# Recognizing a Mixed Surface on the mRNA Interferase MazF

This site on the mRNA interferase MazF from Actinoplanes poses a problem of mixed chemistry. Aliphatic and aromatic side chains lie among charged groups of both signs, spread over strands, loops and part of a helix. A partner, here a helical minibinder of 91 residues, must offer these groups something in exchange for the water it displaces.

Target sequence: MVRRGQVWTWVRGDDRYQVLVISNDEYNAEPGVAVWALVLVRGLAQSNPLGVHLCSDDPFAGASVSIPGLVQILDRTALTENHGYLAPGTMRSVEDALREFMDLV

Starting binder: MSEKEKKFEEAMEELKRLIQDFIDSDDDDEKLQKKLDEIQKAKIDILHDYGDIISAYGKADNLFLYRLQKAIVSASSFEELKEKFRKVLEQ

Folding the sequences together gives this model.
């Protein structure tokens, strides 16, 4: 159900966030394993390396995926609404930014 | 300085205080994990609430949040994490 590349509403107490799921589908399917996600934010300039800007083909166009905004969500019931997938090009940009951020080849 | 810029600076100073408290703690793993959860929440809230202010600084001026998250994901133990956090605070 929760899949890599989907944007979900995440409820944490009184707070609501939008998050991009970045963990793979095998891990997302395992009970007791946390879902890894990046919080979406507003106000970041498009040139700001902290984020990847969302375009008209993405859920929440005009927001940014915050690269250092990683969360680990163990309680999947806190993911309350699926807003669909990022466009493939946007997702590639997120993957490239994560690869650089995490020192991966 | 605007009211929002003051609140941003207060949030950043609180984040740094939480990081220092983690470094200085001689607690068991359960208590250290709770402190780390507080650090993560403070970081997420800064990113979520102050994106416009963060954008004023550019990549070089905003490396703190990158370095903080990089320390968290790369450490193999709480002791290694404390060492990485010391380096983050030096910047």
């Amino acid at each position: 159900m929760v899949r890599r590349g989907q944007v979900w509403t995440w409820v944490r107490g009184d707070d609501r966030y939008q998050v991009l799921v970045i963990s793979n589908d095998e891990y997302n399917a395992e009970p007791g394993v946390a879902v890894w996600a990046l919080v979406l934010v507003r106000g970041l300039a498009q040139s700001n390396p902290l984020g990847v800007h969302l375009c008209s083909d993405d859920p929440f166009a005009g927001a940014s995926v915050s690269i250092p905004g990683l969360v680990q969500i163990l309680d999947r019931t806190a993911l309350t609404e699926n807003h669909g997938y990022l466009a493939p090009g946007t997702m590639r940009s997120v993957e490239d930014a994560l690869r650089e951020f995490m020192d991966l080849v | 300085m605007s009211e929002k810029e003051k609140k941003f600076e207060e949030a950043m100073e609180e984040l740094k205080r939480l990081i220092q408290d983690f470094i200085d703690s001689d607690d068991d793993d359960e208590k250290l994990q709770k402190k780390l959860d507080e650090i993560q929440k403070a970081k997420i809230d800064i990113l979520h609430d102050y994106g416009d202010i963060i954008s004023a600084y550019g990549k070089a001026d905003n490396l703190f949040l990158y370095r903080l998250q990089k320390a968290i994901v790369s450490a193999s133990s709480f002791e290694e994490l404390k060492e990485k956090f010391r380096k983050v605070l030096e910047q």

Every structure and effect described here is computed, by comparing predicted interfaces, and none is measured. Each step mutates the parent sequence, meaning the best binder so far.

## 1. S55T

Binder S55, in helix 2, hydrogen-bonds to the backbone of target A45. According to the prediction, the S55T variant binds worse than the parent sequence, which is retained.

Threonine keeps the bond and rests against target L44 and A45, while binder I54 loses its contact with L44. The added methyl group may disturb more packing than it supplies.

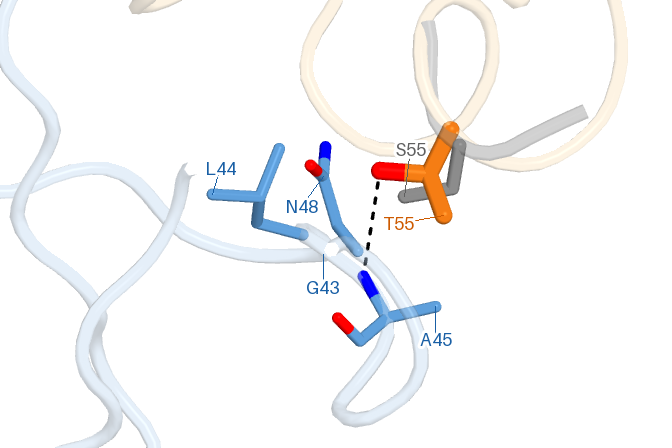
S55T beside target L44 and A45, with the old side chain gray, the new one orange and target residues blue. Here and below, any dashes link polar atoms that lie close in one sampled model; the description keeps to bonds found in a majority of the models.

## 2. K43M/L47K

In helix 2, binder K43 hydrogen-bonds to the backbone of target P68 and L70, and binder L47 lies against the same proline. If K43M/L47K is made, binding is likely to be far poorer, and the pair is dropped.

The variant cannot be placed reliably on the target. Lost hydrogen bonds or a charge on a nonpolar patch could be responsible, but the two mutations are not separated here.

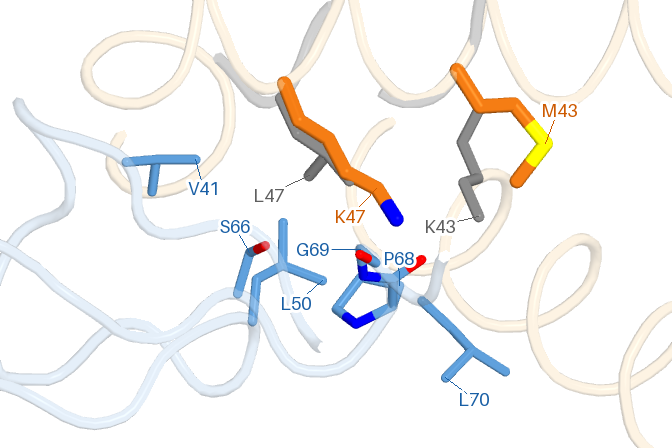
K43M/L47K laid onto the parent's pose, near target V41, P68 and L70.

## 3. D45K

Binder D45, in helix 2, hydrogen-bonds to target Y17 and sits near the like charge of target D15. The thing to know about D45K is that it leaves the predicted interaction about where it was, so the parent stands.

The new lysine forms a salt bridge with target D15, but binder K41 gives up its own. One bridge apparently just replaces another.

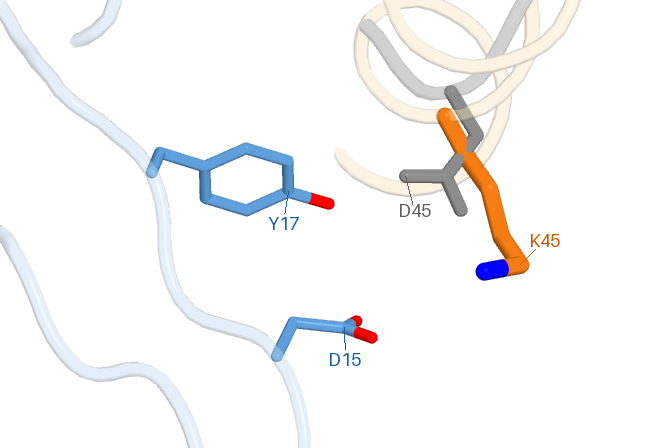
D45K beside target D15 and Y17.

## 4. D45K/G51A

D45K returns with a second helix 2 mutation, at binder G51, which only grazes target R42, G43 and L44. Against the target, the D45K/G51A variant is predicted to perform better, and it becomes the parent sequence.

Binder K45 again pairs with target D15, and the alanine meets target V41 and L44. Binder L47 also reaches target V41. Since D45K alone is neutral, the gain probably comes from the alanine methyl filling a nonpolar gap, at least with K45 present.

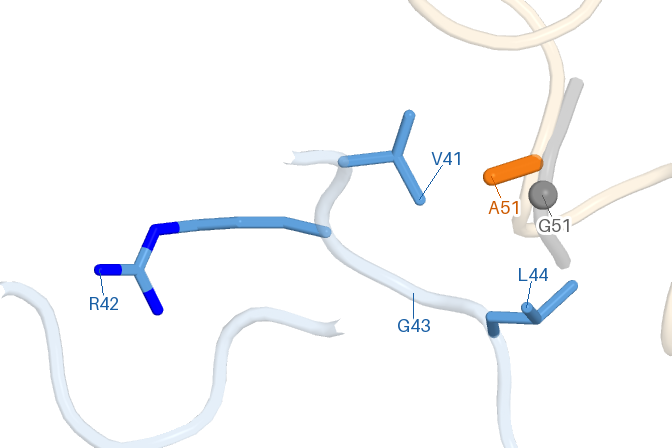
G51A against the target loop from V41 to L44.

## 5. L47F

Binder L47 now touches target V41 and P68. The L47F variant is expected to show stronger binding than the parent sequence, and the mutation is carried forward.

Phenylalanine keeps those partners and extends to target L44, S66 and G69. Binder H48 gains target V39, though binder A51 loses target L44. A broad ring seems to cover these loops more fully than leucine can.

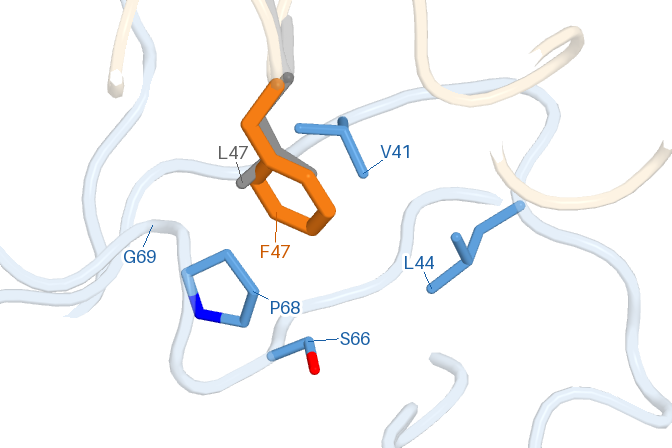
L47F among target V41, L44, S66, P68 and G69.

## 6. S55L/Y66R

Binder S55 holds the backbone of target A45, while binder Y66, in helix 3, lies against target L50, I67 and F101. According to the prediction, S55L/Y66R binds far worse than the parent sequence, and neither mutation is kept.

The leucine touches target L44 and L50 and makes a backbone hydrogen bond to target N48, but the serine's bond is gone. The arginine meets target I67 and P68, abandoning L50 and F101. A charge probably suits this hydrophobic patch poorly, although either mutation may contribute.

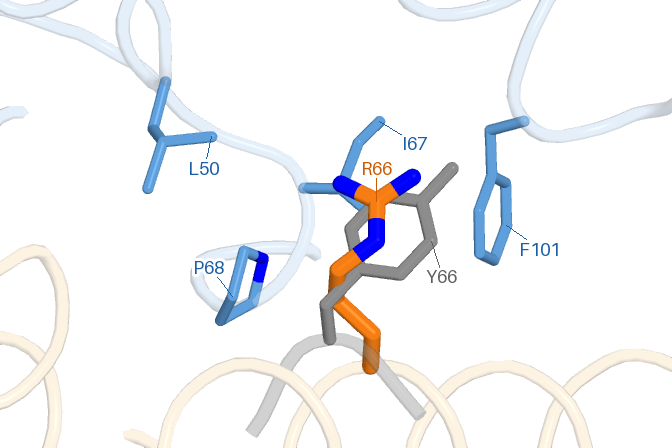
Y66R near target L50, I67, P68 and F101.

## 7. H48Q

Binder H48, in helix 2, rests on target Y17, V39 and V41. If H48Q is made, predicted binding is far poorer, so histidine stays.

Of those partners glutamine retains only Y17, and the bridge from binder K45 to target D15 disappears. New contacts from binder I44 and Y66 do not compensate. A flexible amide may be unable to fill the space as the flat ring does.

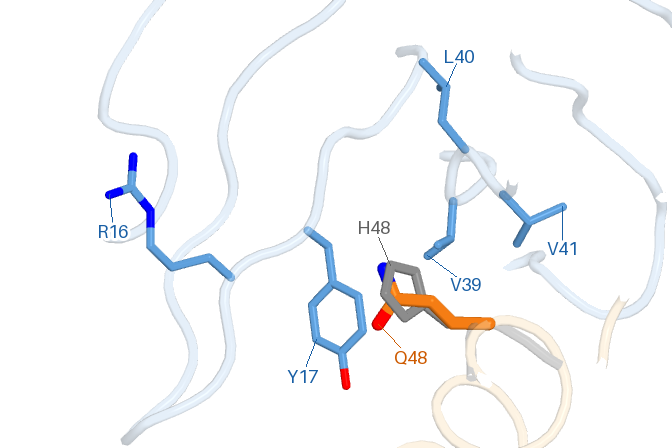
H48Q near target Y17, V39 and V41.

## 8. Y66G

This step removes the binder side chain that covers target L50, I67 and F101. The thing to know about Y66G is that it weakens the modelled interaction, and it is set aside.

Glycine makes only glancing contact with target P68 and F101. With no other contacts changing, the loss plausibly reflects the nonpolar surface that tyrosine buries.

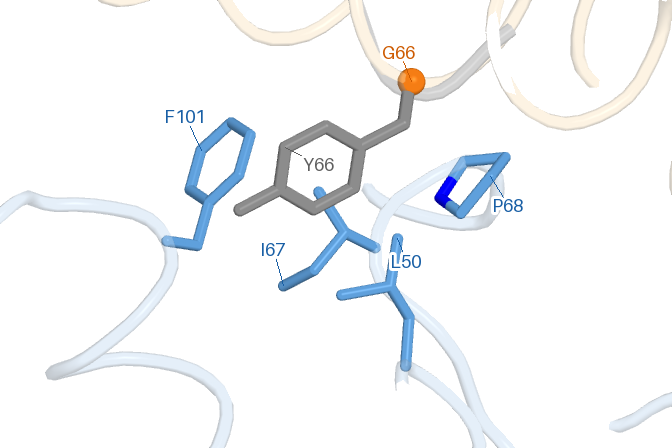
Y66G near target L50, I67, P68 and F101.

## 9. K43G

Binder K43 donates hydrogen bonds to the backbone of target P68 and L70. Against the target, the K43G variant is computed to perform on par with the parent sequence, which remains in place.

Glycine has no lasting contact, but binder Q69 takes up bonds to the same backbone, perhaps offsetting the loss. This tolerance hints that L47K is the more damaging mutation in step 2, without proving it.

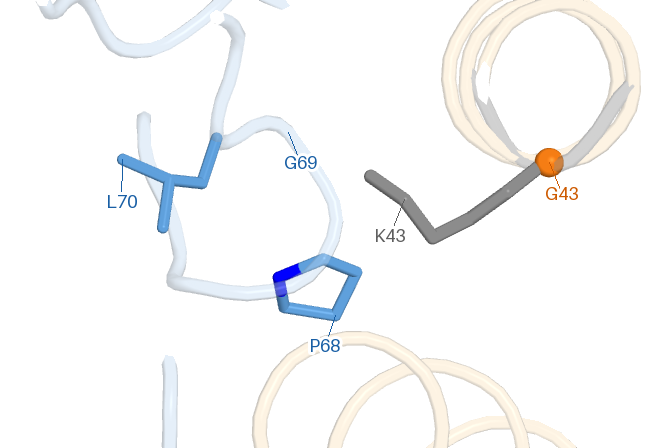
K43G beside target P68, G69 and L70.

## 10. H48E

Here a carboxylate replaces the binder ring lying on target Y17, V39 and V41. The H48E variant is expected to show weaker binding than the parent sequence and is not adopted.

Glutamate touches the same residues, so the contacts alone do not explain the decline. Stripping water from a charge beside valines is one possible cost.

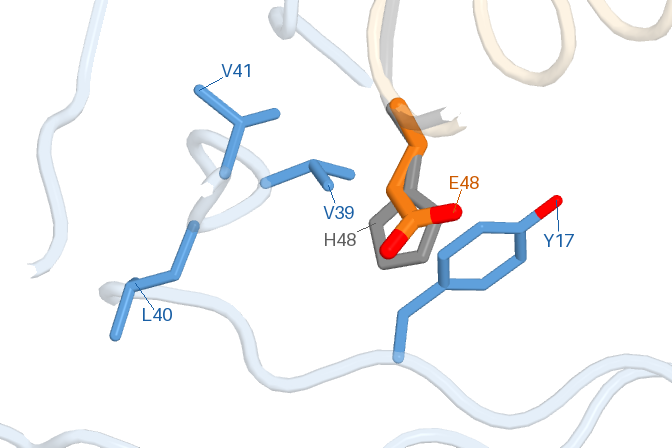
H48E near target Y17, V39 and V41.

## 11. H48T

A short, branched side chain now takes the place of binder H48 against target Y17, V39 and V41. According to the prediction, H48T binds worse, leaving the parent sequence unchanged.

Threonine also preserves these partners. Because it is neutral, charge cannot be the whole story at this position, and loss of the ring's shape is a likelier common cause.

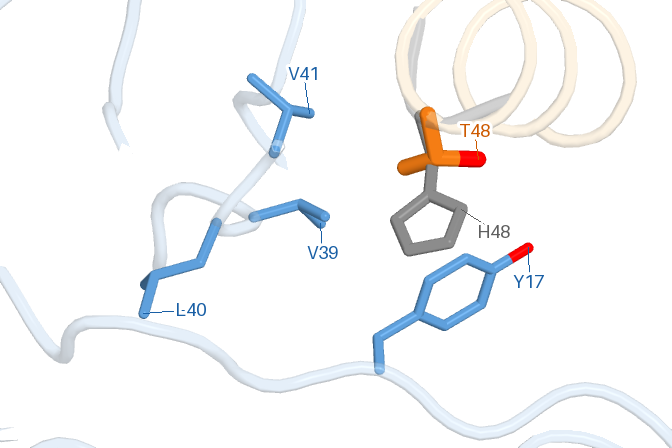
H48T near target Y17, V39 and V41.

## 12. Q40D

Binder Q40, in helix 2, makes no persistent contact with the target. If Q40D is made, binding is predicted to be better, and the mutation joins the parent sequence.

Aspartate forms a salt bridge with target R12. In contrast to step 3, no existing bridge is surrendered, which may explain why this charge pair helps.

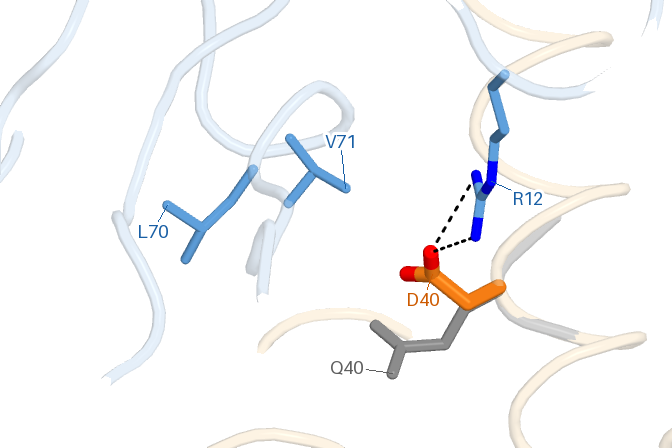
Q40D near target R12, L70 and V71.

## 13. K70L

Binder K70, in helix 3, leans on target F101, hydrogen-bonds to its backbone and pairs with target D103. The thing to know about K70L is that it leaves the computed interaction essentially alone, so lysine is retained.

Leucine keeps only the packing. Meanwhile binder Y66 exchanges target F101 for P68 and gains hydrogen bonds to target N48 and S66. These shifts may balance the lost polar bonds, or those bonds may be worth little.

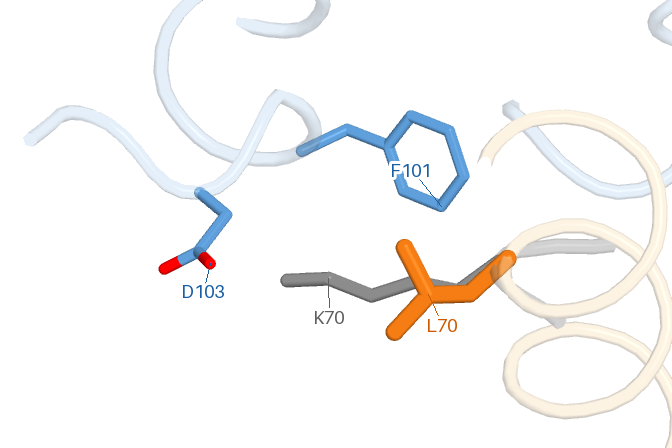
K70L beside target F101 and D103.

## 14. K45N

Binder K45 forms a salt bridge with target D15. Against the target, the K45N variant is predicted to perform worse than the parent sequence, and it is discarded.

Asparagine hydrogen-bonds to target Y17, as the original aspartate does. However, binder K41 does not resume its bridge to target D15, and binder D40 loses its bridge to target R12. The penalty probably comes from leaving these charges unpaired.

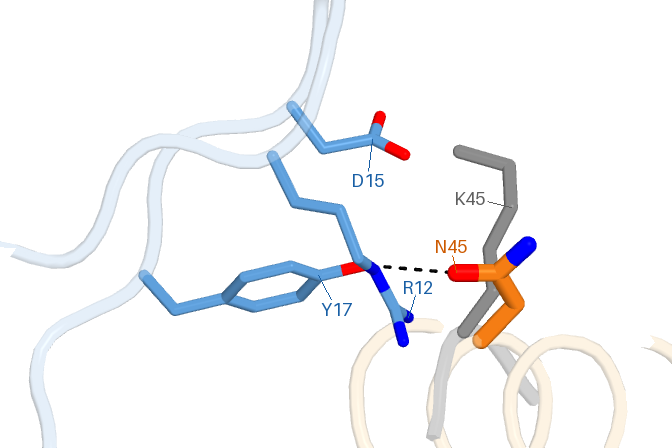
K45N near target R12, D15 and Y17.

## 15. H48Q

H48Q is now applied to the parent carrying D40, where binder H48 still touches target Y17, V39 and V41. The variant is expected to show weaker binding, and histidine again remains.

Glutamine once more reaches only target Y17. The drop is less severe than in step 7, possibly because no salt bridge is lost this time.

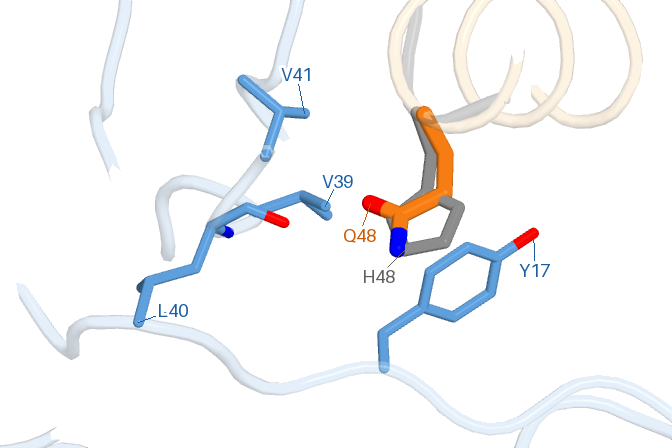
H48Q beside target Y17, V39, L40 and V41.

## 16. K41F/L63I

Binder K41, in helix 2, lies along target R12, while binder L63, in helix 3, has no regular target partner. According to the prediction, K41F/L63I binds worse than the parent sequence, so the pair is rejected.

Phenylalanine contacts target W10, R12 and Y17, and the isoleucine stays uninvolved. Binder D40 loses its bridge to target R12, and binder I44 loses target Y17. The ring may displace useful neighbors, although an effect of L63I cannot be excluded.

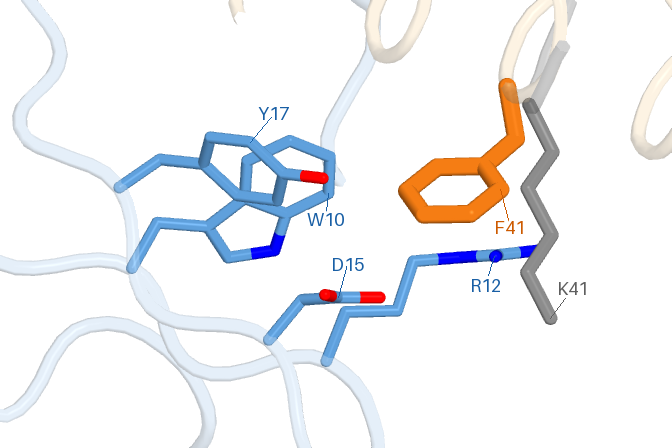
K41F among target W10, R12, D15 and Y17.

## The resulting design

The best design is that of step 12, Q40D/K45/F47/A51 marking its differences from the start through Q40D, D45K, L47F and G51A. Its predicted binding is far better than that of the starting binder, and its interface is modelled with confidence.

Final binder: MSEKEKKFEEAMEELKRLIQDFIDSDDDDEKLQKKLDEIDKAKIKIFHDYADIISAYGKADNLFLYRLQKAIVSASSFEELKEKFRKVLEQ

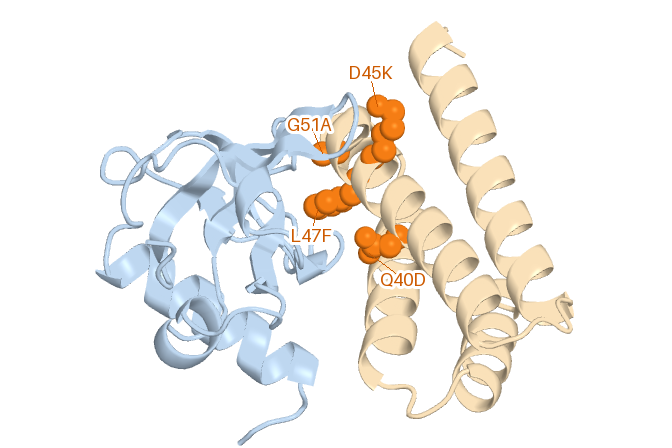
The final complex, with the target pale blue, the binder pale orange and the mutated side chains as orange spheres.

## What the site asks of a binder

The predictions favor a closely packed center on binder helix 2: phenylalanine at 47 over target V41 and P68, alanine at 51 beside target V41, and histidine at 48 against target Y17 and V39. Binder I44 adds nonpolar packing, though it is never varied. Serine is preferred at binder position 55, bonding to the target backbone, and tyrosine at 66 covers target L50, I67 and F101.

Around this center, the predictions favor complementary charges, with binder D40 facing target R12 and binder K45 facing target D15. Binder K43 tolerates glycine, and binder K70 tolerates leucine. The changes to avoid are removing the rings at 48 and 66, placing charges on the nonpolar patches, and adding bulk that displaces existing contacts.